# Redesigning a minibinder against a fungal glutathione S-transferase

The target is mitochondrial glutathione S-transferase 3 from Agaricomycetes, or possibly one domain of it.

Target sequence: MPTIVVPQGFSFVLVASASTVFLNMWQHIRVNNARQAAKIDYPQMYAEKNEAASSKEAYIFNCVQRAHQNTLESLPHYLLNLFVTGLKRPYLSASLGALWLAGRIFYTIGYSSGDPKKRLTRGGYLSSAALIGLILTSTYTVYEFVVEDL

The site is a mostly helical surface, rich in hydrophobic side chains, with an adjoining loop. The starting design was a helical minibinder of 93 residues.

Starting sequence: MSEEILEELEELFEEEGLTDVQQMVGYEIYFFLNSAYRISGDPGEFGIFLIKAFLDYMEEEDDDDDDDEEFKKLIKVMKKFVDKYIKYIKENQ

Its helix 2 lay along target residues Tyr91 to Ile109 and also reached the target's Phe12 and Trp26. Helices 3 and 4 and their acidic connecting loop gathered around target Phe106 and Arg122.

All structures here were predicted, and the outcomes were computed from their interfaces, not measured.

## Trial 1: D62I

Binder Asp62, in the acidic loop, formed a salt bridge with target Arg122. With isoleucine there, predicted affinity was higher, and this design became the current lead.

Ile62 only grazed the arginine, while binder Met24 gained a contact with target Trp26. The salt bridge was apparently dispensable, perhaps because the loop had other aspartates to offer.

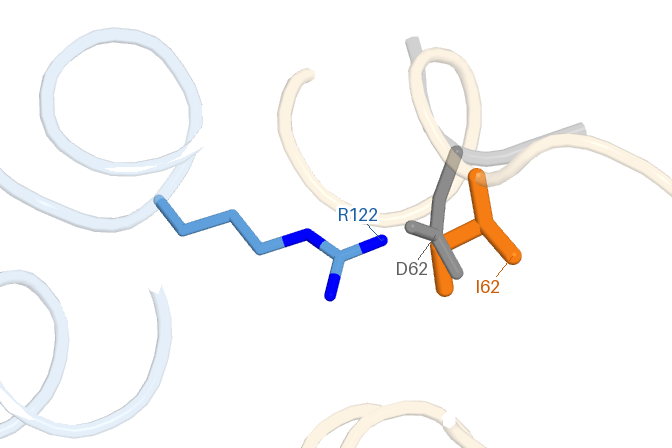
D62I beside target Arg122, with the old side chain in gray, the new one in orange and the target in blue. In every panel, a dashed line is a polar contact in that particular model; the text counts only contacts that most of the models share.

## Trial 2: L50F+Y57M

In binder helix 3, Leu50 lightly touched target Leu99, and Tyr57 brushed target Thr121 and Tyr125. The modelled interface deteriorated sharply, and the pair was dropped.

Phe50 rested against Leu99 and Met57 against Tyr125, but binder Phe31 lost target Val15 and Ala16. Closer packing along helix 3 may have displaced helix 2, although this trial alone could not assign that to either mutation.

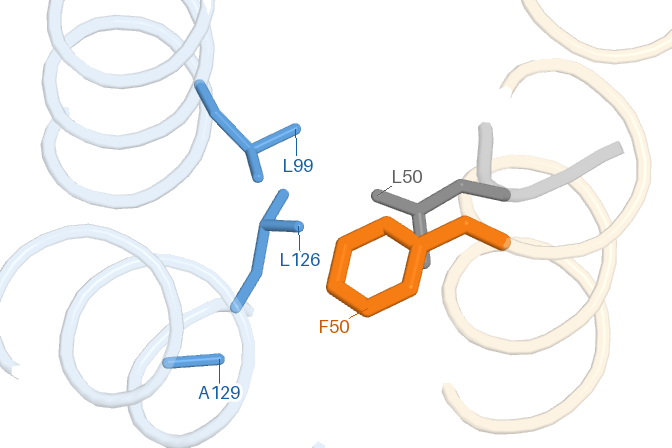
L50F with target Leu99, Leu126 and Ala129.

## Trial 3: E61D

Glu61, at the end of binder helix 3, lay against target Thr121. Shortening it to aspartate left predicted affinity essentially unchanged, so the current lead stayed.

Asp61 made a salt bridge and a backbone hydrogen bond with target Arg122. Helix 2 meanwhile lost contacts with target Ala16, Trp26 and Ile109, which may have cancelled the gain.

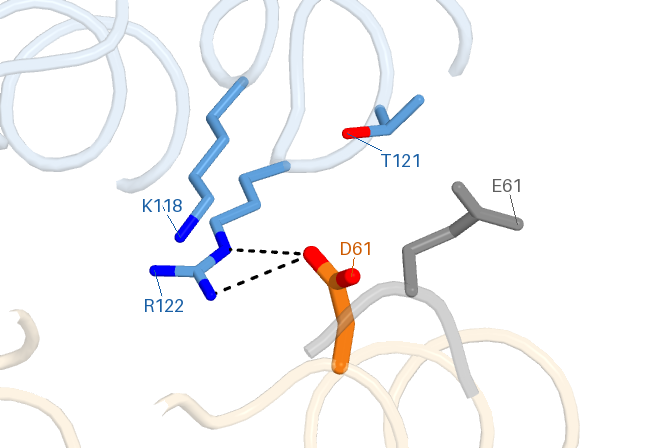
E61D with target Lys118, Thr121 and Arg122.

## Trial 4: L74K

Leu74, in binder helix 4, sat against the ring of target Phe106. The predicted effect of lysine was strongly negative, and it was not kept.

Lys74 left the ring and only skimmed target Ile109. A charged amine is costly to shield from water, so lysine was probably a poor cover for this nonpolar patch.

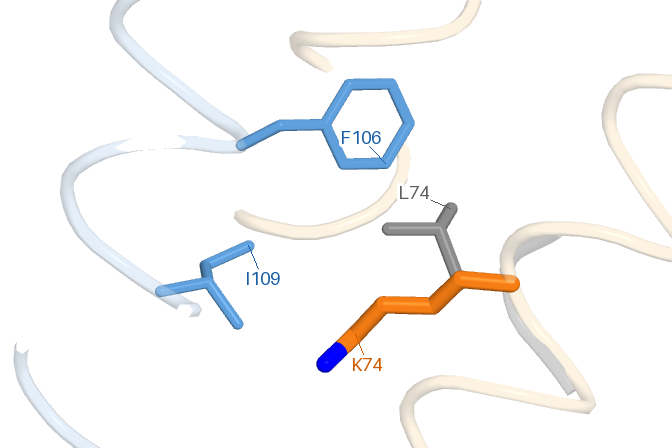
L74K with target Phe106 and Ile109.

## Trial 5: R38L

Arg38, in binder helix 2, leaned on target Phe12 and Tyr91. Leucine was expected to hurt binding, and the arginine was retained.

Leu38 touched the same rings, but farther away binder Val21 lost target Ile109 and binder Ile75 lost target Phe106. A new salt bridge from binder Asp63 to target Lys118 did not compensate. Arginine's reach and flat guanidinium group may suit this aromatic spot better than a short, branched chain.

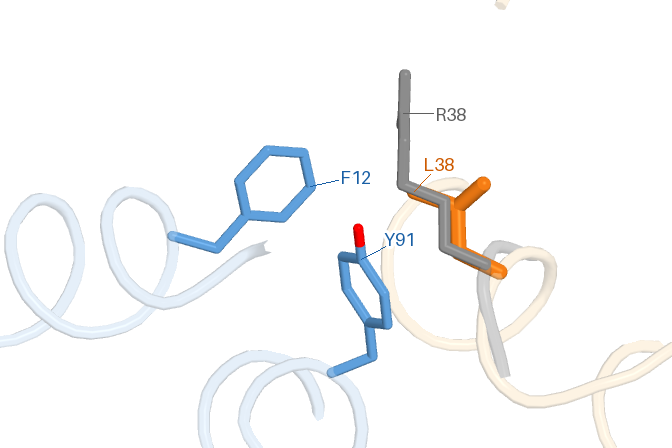
R38L with target Phe12 and Tyr91.

## Trial 6: S35T

Ser35, in binder helix 2, nestled against target Phe12, Ala94 and Ser95. Threonine had a neutral predicted effect and was not adopted.

Thr35 kept those neighbors and hydrogen-bonded to the Ser95 backbone, while binder Ala36 lost its backbone hydrogen bond to that serine. This looked like an even exchange, with room for the extra methyl group.

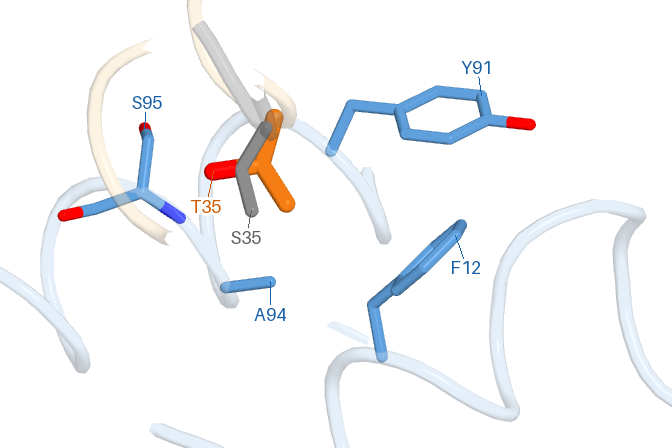
S35T with target Phe12, Tyr91, Ala94 and Ser95.

## Trial 7: Y57M

Binder Tyr57, in glancing contact with target Thr121 and Tyr125, was now changed alone. Predicted affinity was lower, and the current lead stood.

Binder Met57 and Phe54 both settled against Tyr125, so the contacts did not explain the decline. It was smaller than in trial 2, suggesting that L50F had added to the damage there.

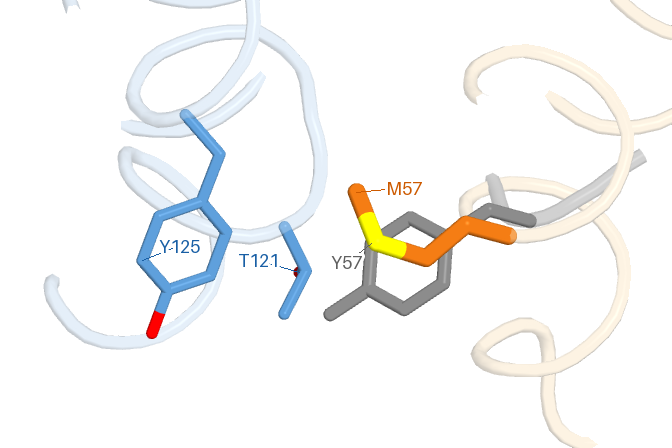
Y57M with target Thr121 and Tyr125.

## Trial 8: P43L+E61D

These mutations lay at opposite ends of binder helix 3, where Pro43 had no consistent contact with the target and Glu61 touched target Thr121. The modelled interface improved greatly, and both entered the current lead.

Asp61 engaged target Arg122 as in trial 3, and Leu43 found no lasting partner on the target. Helix 2 changed its contacts, with binder Val21, Met24 and Glu28 gaining target Ile105, Ser19 and Ala98, respectively. Because E61D alone had been neutral in the same background, the gain pointed to P43L, by itself or together with Asp61. Leucine frees the backbone from proline's ring, which may have let the helices settle more favorably.

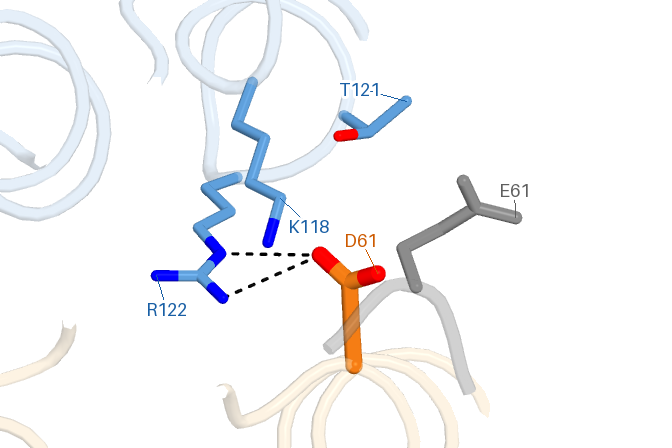
E61D, from the paired mutations, with target Lys118, Thr121 and Arg122.

## Trial 9: L50F

In the current lead, binder Leu50 fitted against target Leu99 and Leu126. Phenylalanine had a negative predicted effect and was discarded.

Phe50 met the same leucines without gaining a partner. Its larger, rigid ring may have crowded the space, consistent with the inference from trials 2 and 7.

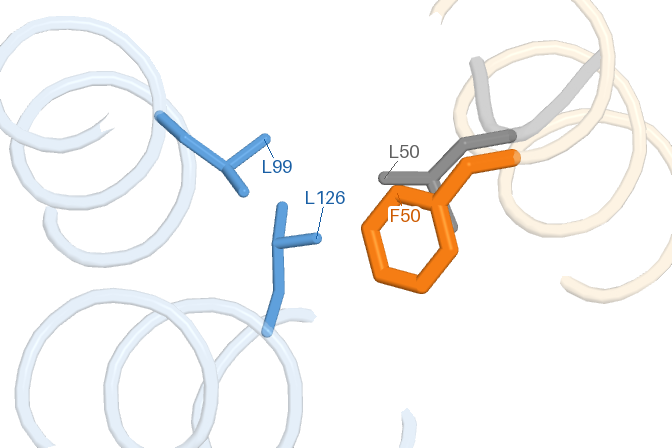
L50F with target Leu99 and Leu126.

## Trial 10: F32W

Phe32, in binder helix 2, pressed against target Ser95 and Leu99 and made a backbone hydrogen bond to the serine. Predicted affinity was much lower with tryptophan, which was rejected.

The model could not place the binder reliably, so no new contacts could be read. One possibility is that the indole was too bulky for this part of the interface.

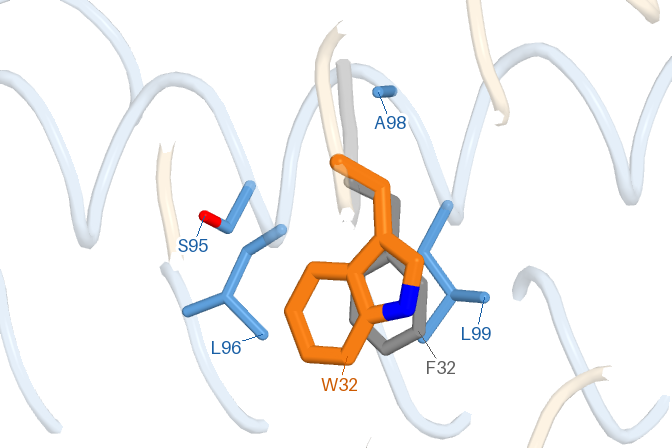
F32W with target Ser95, Leu96, Ala98 and Leu99.

## Trial 11: F32Y

This mutation added a hydroxyl to the binder's Phe32 ring, beside target Ser95 and Leu99. The modelled interface deteriorated, leaving the current lead in place.

Tyr32 touched both and also target Ala98, but the helix 2 contacts gained in trial 8 disappeared. The hydroxyl needs space and a hydrogen-bond partner, and accommodating it may have nudged the helix.

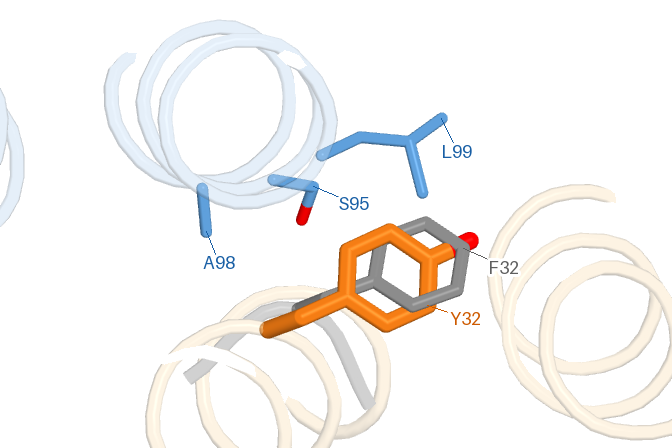
F32Y with target Ser95, Ala98 and Leu99.

## Trial 12: A36N

Ala36, one turn farther along binder helix 2, now made only faint contact with target Ser95. Asparagine was expected to help, and it joined the current lead.

Asn36 hydrogen-bonded to Ser95, while the backbone hydrogen bond from binder Phe32 to that residue was lost. An amide can both donate and accept hydrogen bonds, so it was plausibly a better partner for this polar spot in a greasy surface.

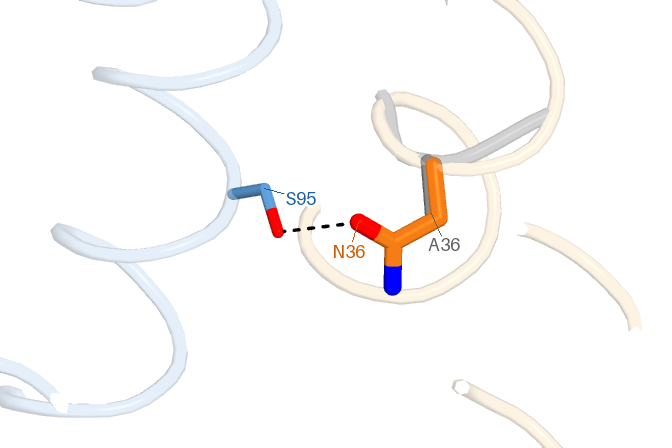
A36N with target Ser95.

## Trial 13: R38G+L50M

Binder Arg38 now both rested on target Tyr91 and hydrogen-bonded to it, while binder Leu50 just reached target Leu99 and Leu126. The predicted effect of the pair was strongly negative, and neither was kept.

Neither Gly38 nor Met50 held a consistent contact with the target. Glycine removes the side chain and tends to destabilize helices, making it a plausible cause, but the share due to L50M could not be separated.

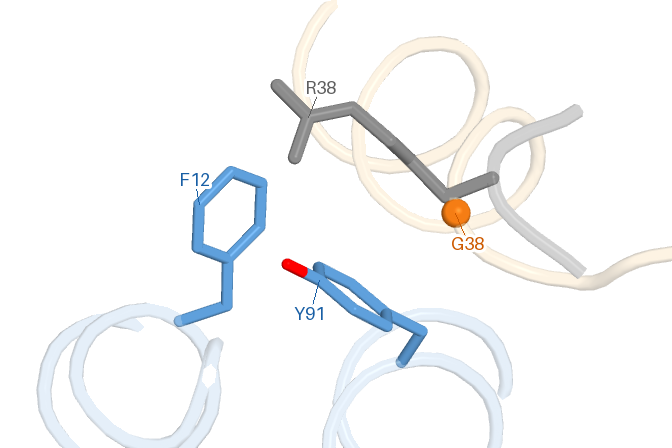
R38G with target Phe12 and Tyr91.

## Trial 14: F32V

Binder Phe32, still against target Ser95 and Leu99, was exchanged for a smaller residue. Valine was expected to hurt binding substantially, so phenylalanine stayed.

Val32 contacted target Ala98 and Leu99 but not Ser95, and helix 2 lost the same contacts as with tyrosine. Since larger, more polar and smaller replacements all fared worse, this position probably depended on phenylalanine's particular shape as well as its hydrophobicity.

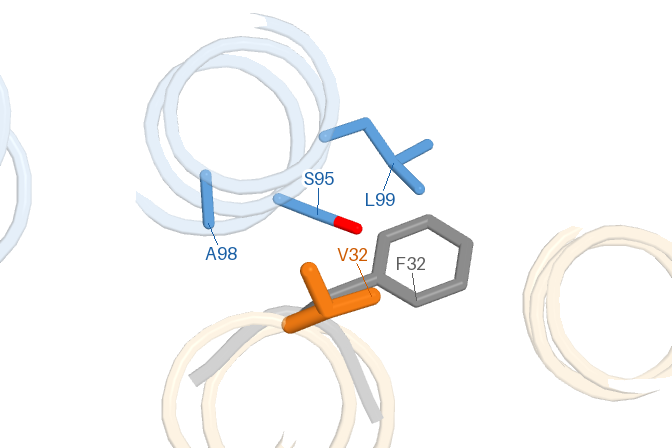
F32V with target Ser95, Ala98 and Leu99.

## Trial 15: L74M

Binder Leu74 still lay against target Phe106. With methionine, predicted affinity was about the same, and the current lead was unchanged.

Met74 preserved the contact with the ring. Set beside the lysine of trial 4, this suggested that nonpolar character mattered more here than exact shape.

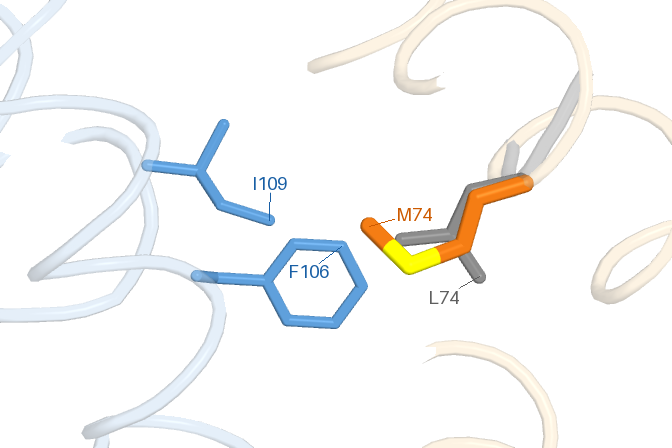
L74M with target Phe106 and Ile109.

## Trial 16: F54Q

Phe54, in binder helix 3, sat among target Phe106, Arg122, Gly123 and Leu126. Glutamine lowered predicted affinity and was not carried forward.

Gln54 kept Leu126 and hydrogen-bonded to the backbone of target Thr121, but gave up the ring's other partners. The helix 2 contacts gained in trial 8 also went. The new hydrogen bond apparently could not replace broad aromatic packing.

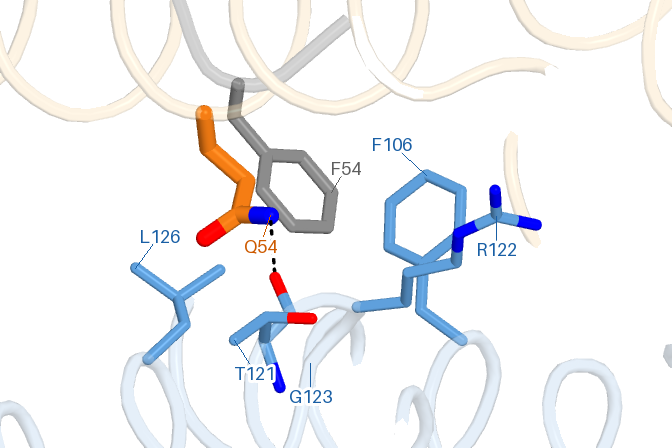
F54Q with target Phe106, Thr121, Arg122, Gly123 and Leu126.

## The final design

The best design was the one from trial 12, carrying A36N+P43L+E61D+D62I. Its predicted affinity was much higher than that of the starting design, and its interface was modelled with confidence.

Final sequence: MSEEILEELEELFEEEGLTDVQQMVGYEIYFFLNSNYRISGDLGEFGIFLIKAFLDYMEEDIDDDDDDEEFKKLIKVMKKFVDKYIKYIKENQ

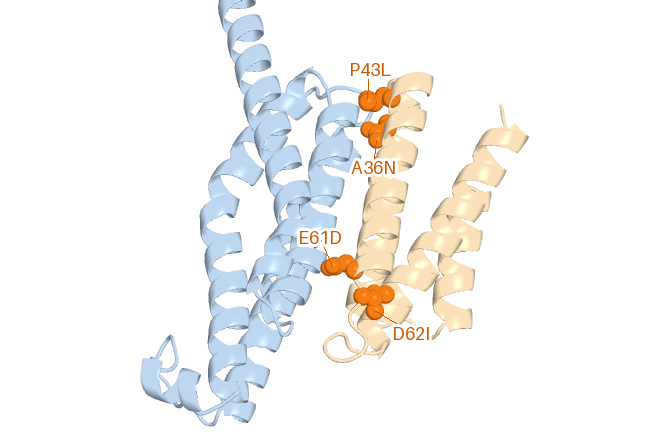
The final complex, with the target in pale blue, the binder in pale orange and the mutated side chains as orange spheres.

## What this target wants from a binder

Along binder helix 2, the predictions favored phenylalanine at 32 against target Ser95 and Leu99, asparagine at 36 to hydrogen-bond with Ser95, and arginine at 38 beside target Tyr91. Serine and threonine served about equally at 35. Binder Val21, Met24, Val25, Glu28, Phe31 and Ile39 completed this face but were never varied.

Around target Phe106, the models favored nonpolar cover: phenylalanine at binder position 54 and leucine or methionine at 74, alongside the untested Met58, Phe71 and Ile75. Target Arg122 paired with binder Asp61 and Asp67, and no acid was needed at 62. Leucine at binder position 50 and tyrosine at 57 were preferred over the alternatives tried. Away from the interface, leucine was favored over proline at 43, at least with Asp61 present.

The predictions argued against replacing the binder's Phe32, shortening its Arg38, adding a ring at 50, or putting lysine at 74 or glutamine at 54. They also cautioned against trusting a new local contact by itself, since such gains often came with losses along helix 2.